The target is an ASCH domain-containing protein from Clostridia, possibly a single domain of it: MKKQWETPELEEMPVVILSLHQKWWQKMAAGEKVLELRKTKPQCKVPFRVLVYVTGGAGVLGEFICPEVLEIKNFEEAEKKSKVPAHDIHNYAAGRCNKVYGWEVADAKEYPRAVTLEELGIKRAPQSWQYMR

Its binding site combined strands and loops, with hydrophobic side chains among charged ones. The starting binder was a nanobody, numbered here sequentially rather than by an antibody scheme: EVQLVESGGGLVQPGGSLRLSCAASGFSISSPGIIGWVRRAPGKGEELVAYIIVSRGSTWYADSVKGRFTISADISKNTAYLQMNSLRVEDTAVYYCARWVGGGGTQPGRTYWGQGTLVTVSS

Here is the predicted structure of the unmutated complex.
Amino acid sequence: MKKQWETPELEEMPVVILSLHQKWWQKMAAGEKVLELRKTKPQCKVPFRVLVYVTGGAGVLGEFICPEVLEIKNFEEAEKKSKVPAHDIHNYAAGRCNKVYGWEVADAKEYPRAVTLEELGIKRAPQSWQYMR
Amino acid sequence: EVQLVESGGGLVQPGGSLRLSCAASGFSISSPGIIGWVRRAPGKGEELVAYIIVSRGSTWYADSVKGRFTISADISKNTAYLQMNSLRVEDTAVYYCARWVGGGGTQPGRTYWGQGTLVTVSS
Repeated sequence: MKKQWETPELEEMPVVILSLHQKWWQKMAAGEKVLELRKTKPQCKVPFRVLVYVTGGAGVLGEFICPEVLEIKNFEEAEKKSKVPAHDIHNYAAGRCNKVYGWEVADAKEYPRAVTLEELGIKRAPQSWQYMR
Repeated sequence: EVQLVESGGGLVQPGGSLRLSCAASGFSISSPGIIGWVRRAPGKGEELVAYIIVSRGSTWYADSVKGRFTISADISKNTAYLQMNSLRVEDTAVYYCARWVGGGGTQPGRTYWGQGTLVTVSS
């Protein structure tokens, strides 16, 4: 049992890396896009960090904290949060399983310089996302 | 040194109210990061209850508490608050204040915890 006046308990958050197009990353970093849509979700504890690999060889430009992942049932609300038109969300959801998960985007921040996949010990970018070691 | 000190817990009857406080030191609550509340009931796991991002003025609530709980912050006192109204027996838990701060590329992110404050809802 830790005492109140001791150093607070430090815990590392789980980490995933996610591939994202530059236009969506720009909206996250600006605080405009607060929901990211994916067909799957991690099985790790929330909150977790999401490192954002910006596609096209830009590298990992920043990260956000994902405090919760929920199945999307209200596509009009999801449009407002994700900045993805509702009809595109419907088309995305129309695939296998008809499920779309919303990854909440909190505290997005852009790094002063891009971090390479090599620096992170990763040989190649994920097709969608993957756990970090 | 980052510290989070909770207060305001206690015994309350169903339908009652309590306000929890989380006094922060070692950082400004207006700096980047998330401040929130996690509760742990006997025999149950951790549940994220609410968080606030003070720098953006945004809040989030678990469905189990929406409409009953309100998270807020007072920058001048470097303190976050959880106003809990219409309390139910199932809200009985130890409530922990937490701060989540992202990393910097290869640097790990951090979770900081307070000591917890007990809320008991019982008739």

All structures and outcomes below were computed, not measured, and real binding may differ.

At the start, the binder's I34, L48, Y51 and I53 covered a hydrophobic patch formed by target I65, P67 and A106. The backbone of binder G33 hydrogen-bonded to target D107, while CDR3 glycines made backbone bonds to target E63, K109 and Y111. Each trial modified the working design, meaning the best so far, and was compared with it.

## Trial 1: Position 104

Swapping G to S at position 104 in CDR3 was predicted to be neutral, and it was not kept. Glycine had grazed target R49, E63 and Y111, whereas serine brushed only Y111. Binder Q107 also lost its backbone hydrogen bond to target R49, at no evident cost.

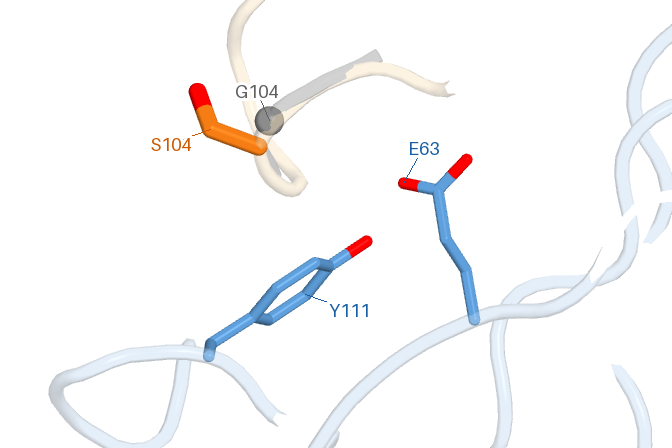
G (gray) to S (orange) at position 104, with target E63 and Y111 in blue. In every panel, a dashed line is a polar contact in that particular model; the text counts only contacts that most of the models share.

## Trial 2: Position 103

Next door, G to N at position 103 was predicted to be strongly deleterious. The glycine backbone had hydrogen-bonded to target E63 and K109, but the variant could not be placed reliably. Those bonds may require a close approach or loop shape that suits glycine.

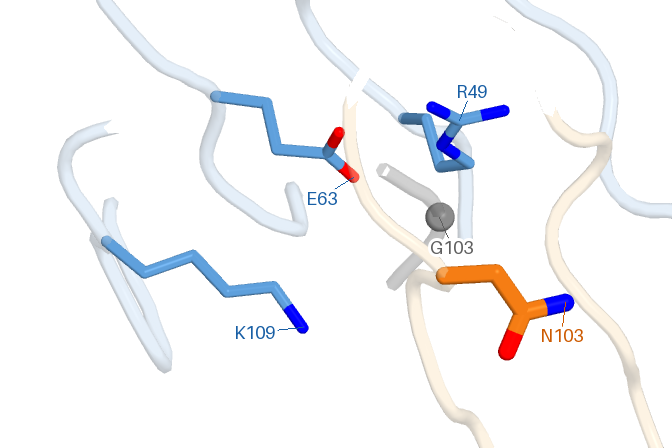
G to N at position 103, with target R49, E63 and K109.

## Trial 3: Position 53

A strongly deleterious effect was predicted for I to M at position 53 in CDR2. Isoleucine had rested against target A106, and with methionine no dependable binding arrangement emerged. A longer nonpolar chain perhaps fitted this spot poorly.

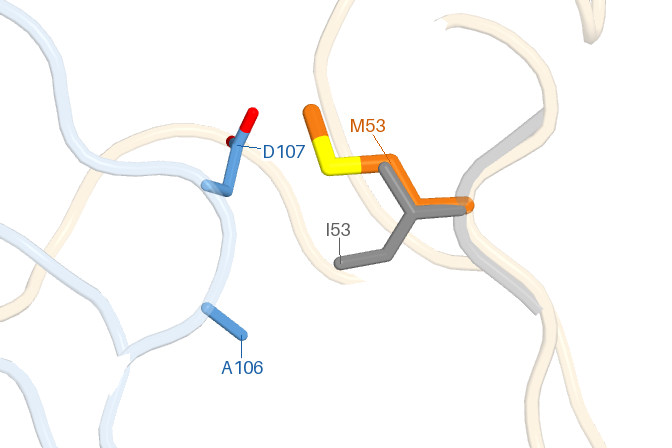
I to M at position 53, overlaid on the earlier pose with target A106 and D107.

## Trial 4: Position 34

In CDR1, I to F at position 34 was predicted to be deleterious. Isoleucine had nestled against target I65 and A106, while the variant's placement was uncertain. The patch was hydrophobic, but may have lacked room for an aromatic ring.

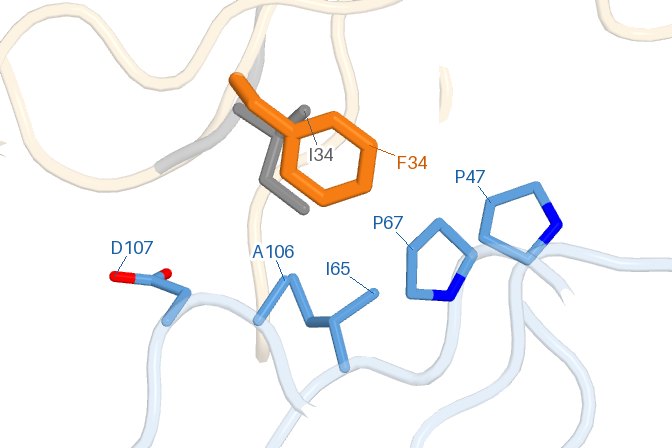
I to F at position 34, with target I65, P67 and A106.

## Trial 5: Position 53

Changing I to Q at position 53 was predicted to be beneficial, and it entered the working design. In place of isoleucine's contact with target A106, glutamine lay against D107 and hydrogen-bonded to both its backbone and side chain. An amide probably suited this polar edge of the patch in a way methionine could not. Elsewhere, binder I34 reached target P67, binder Y51 reached target A106, and the binder's G105 backbone bonded to target R49.

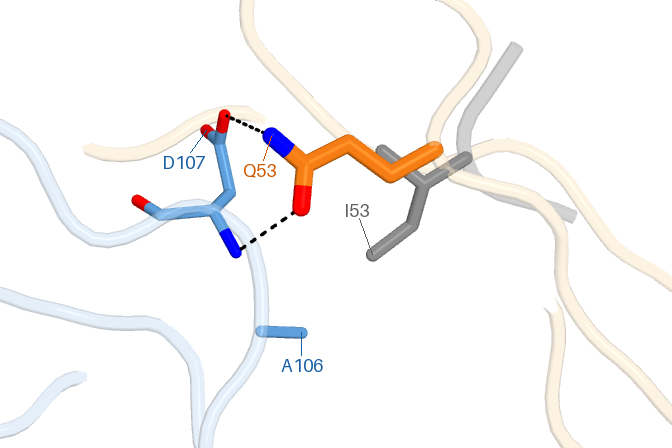
I to Q at position 53, with target A106 and D107.

## Trial 6: Position 110

The prediction for R to S at position 110 in CDR3 was neutral, so arginine stayed. It had leaned on target L10, whereas serine only skimmed M13. Binder Y112 also left target L10, and binder G105 lost its bond to target R49. New framework contacts with target W5 and E6 may have compensated.

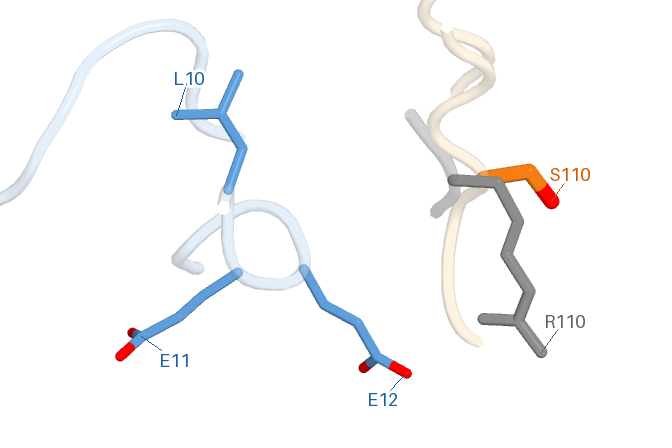
R to S at position 110, with target L10, E11 and E12.

## Trial 7: Positions 51 and 58

Two CDR2 swaps, Y to T at position 51 and S to R at position 58, were together predicted to be beneficial, and both were carried forward. Tyrosine had covered target P67 and A106, while threonine only grazed P67. Arginine reached target V34, where serine had had no lasting partner. Binder L48 gained target V46 and P47, and binder W60 met target P67 as binder I34 left it. This trial alone could not divide the credit.

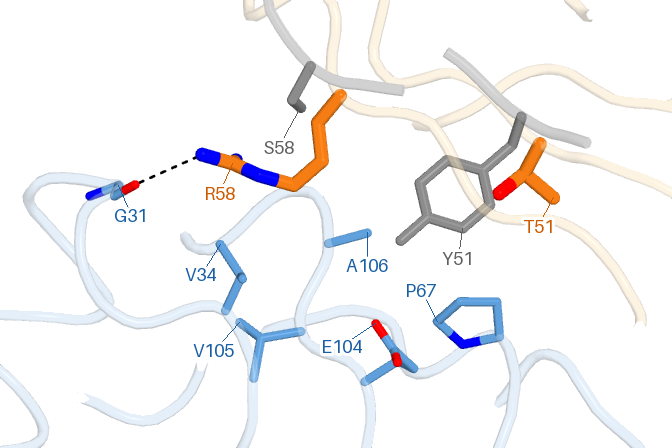
Y to T at position 51 and S to R at position 58, with target V34, P67, E104 and A106.

## Trial 8: Position 33

G to K at position 33 in CDR1 was predicted to be highly deleterious. Glycine's backbone had bonded to target D107, and the lysine variant had no trustworthy pose. Although a positive charge might seem to suit that aspartate, space or backbone geometry probably mattered more.

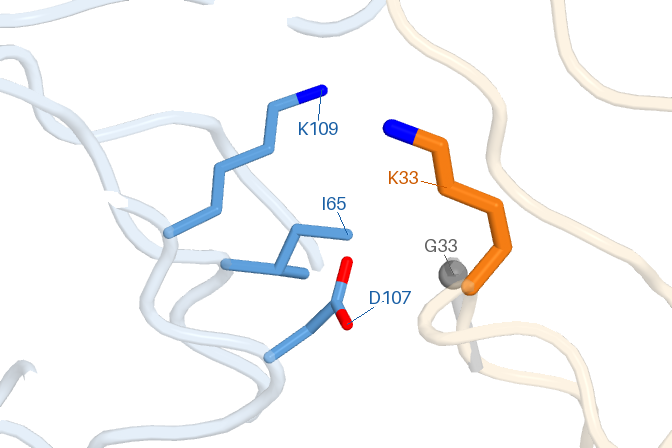
G to K at position 33, overlaid on the earlier pose with target I65, D107 and K109.

## Trial 9: Position 53

Swapping Q to L at position 53 was predicted to be strongly deleterious. Leucine's side chain could not supply glutamine's hydrogen bonds to target D107, and no reliable complex emerged. Since isoleucine had supported a pose without those bonds, shape probably counted alongside polarity.

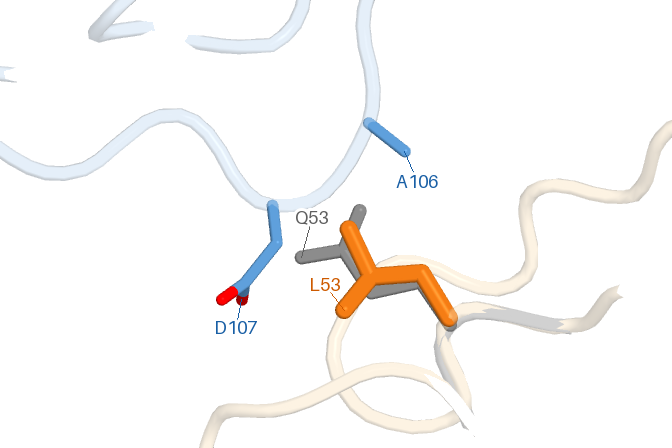
Q to L at position 53, overlaid on the earlier pose with target A106 and D107.

## Trial 10: Position 56

For R to Y at position 56 in CDR2, the predicted effect was deleterious. Arginine had hydrogen-bonded to the backbone of target A30. With tyrosine the binder sat differently, and the new residue only brushed target E68 and L70. The rigid ring may have been a poor substitute for arginine's flexible reach.

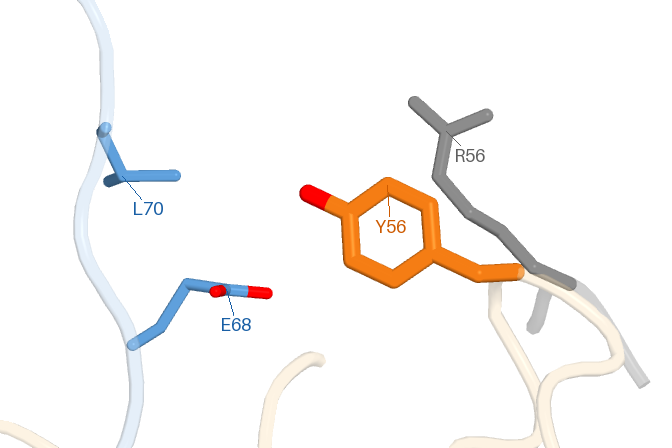
R to Y at position 56, with the old binder overlaid on the new pose beside target E68 and L70.

## Trial 11: Position 102

In CDR3, G to S at position 102 was predicted to be beneficial and was adopted. Glycine had offered a backbone bond to target K109. Serine instead fitted against target E63, I65 and K109 and hydrogen-bonded to E63, suggesting room for a small polar group. Binder W60 also gained a bond to target E104 and contact with A106, although binder R56 lost its bond to target A30.

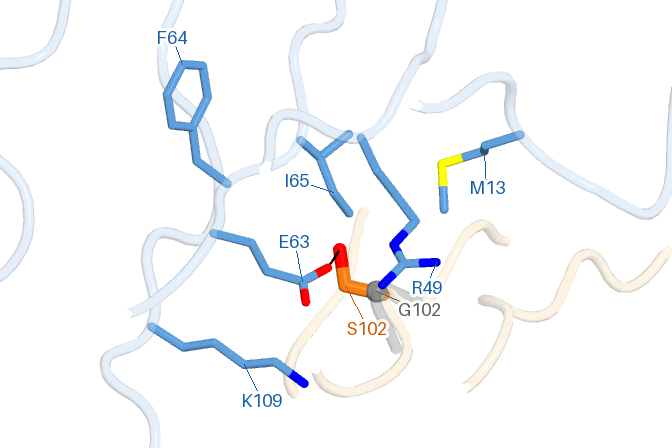
G to S at position 102, with target E63, I65 and K109.

## Trial 12: Position 51

The reverse swap of T to Y at position 51 was predicted to be deleterious. Threonine had hardly reached target P67; tyrosine again covered P67 and A106, but the pose shifted. Binder I34 and L48 both picked up target P67, the former losing target I65 and the latter V46 and P47. The ring seemed to gain contacts at its neighbours' expense, which supported threonine in this background.

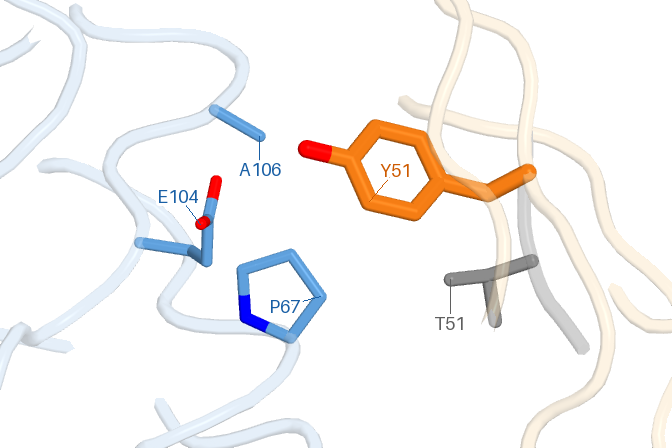
T to Y at position 51, with target P67, E104 and A106.

## Trial 13: Position 104

A beneficial effect was predicted for G to Y at position 104, which joined the working design. Where glycine had made only glancing contacts, tyrosine lay against target Y111, P112 and V115 and hydrogen-bonded to the R113 backbone. Its ring apparently spanned a loop surface that serine had been too short to cover. Binder T106 gained target L120, while binder S102 and G105 lost hydrogen bonds to target E63.

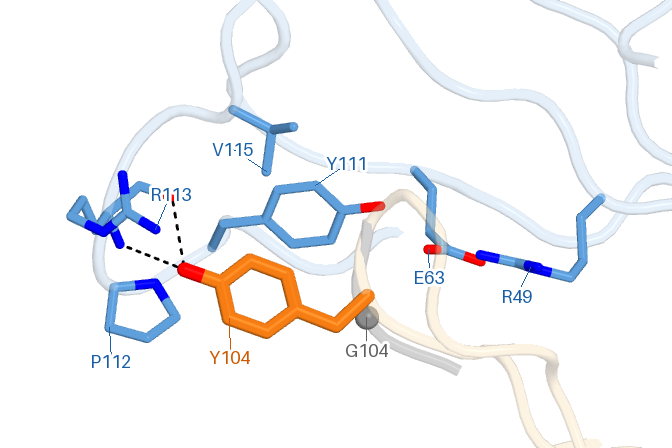
G to Y at position 104, with target Y111, P112, R113 and V115.

## Trial 14: Positions 58 and 104

Combining R to S at position 58 with Y to P at position 104 was predicted to be highly deleterious. Despite lying near the like charge of target K81, arginine had by then added a salt bridge with target E104 and a bond to the V105 backbone to its V34 contact. Serine held none of these, and proline retained only target Y111. Both losses plausibly mattered, but their shares could not be separated.

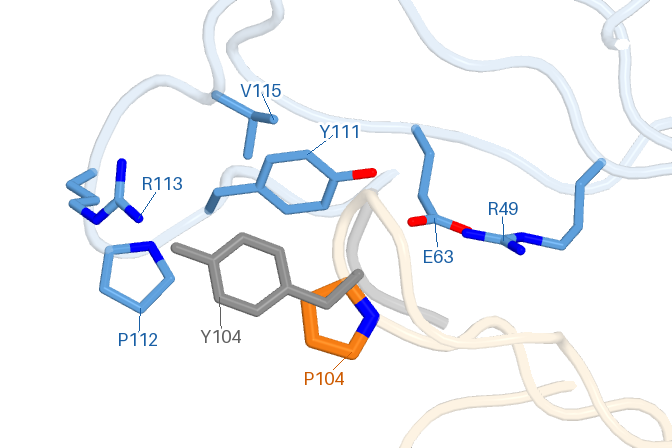
Y to P at position 104, with target Y111, P112, R113 and V115.

## Trial 15: Position 32

P to H at position 32 in CDR1 was predicted to be strongly deleterious. Proline had only skimmed target D107, yet the variant could not be positioned with confidence. The contacts did not explain this, though proline may have helped shape the loop.

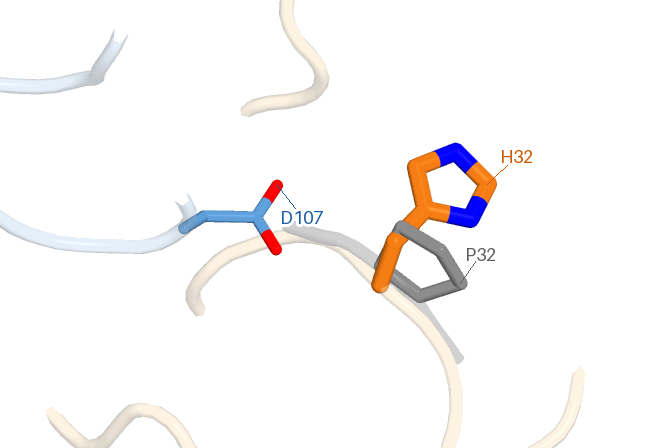
P to H at position 32, overlaid on the earlier pose with target D107.

## The resulting design and the target's preferences

The best design came from trial 13 and carried T51, Q53, R58, S102 and Y104. It was predicted to be far better than the start, with a confidently modelled interface: EVQLVESGGGLVQPGGSLRLSCAASGFSISSPGIIGWVRRAPGKGEELVATIQVSRGRTWYADSVKGRFTISADISKNTAYLQMNSLRVEDTAVYYCARWVSGYGTQPGRTYWGQGTLVTVSS

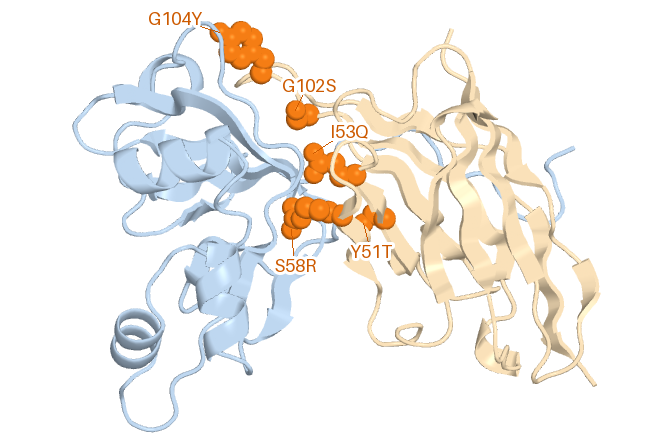
The final complex, with the target in pale blue, the binder in pale orange and side chains that differ from the start as orange spheres.

The predictions favored a hydrophobic centre, with binder I34, L48, W60 and W100 covering target M13, V46, P47, I65, P67 and A106. Around it, they favored an amide at binder position 53 for target D107, a small side chain at 102 against target E63 and I65, and tyrosine at 104 along the target loop from Y111 to V115. Compact threonine was preferred to tyrosine at binder position 51. Arginine at 58 paired with target E104, though it was never tested alone.

The predictions also favored keeping binder P32 and R56, along with G33 and G103, whose backbones bonded to the target. The changes they argued against were larger residues at those two glycines, aromatic rings at binder positions 32, 34, 51 and 56, methionine or leucine at 53, and removing R58 and Y104 together.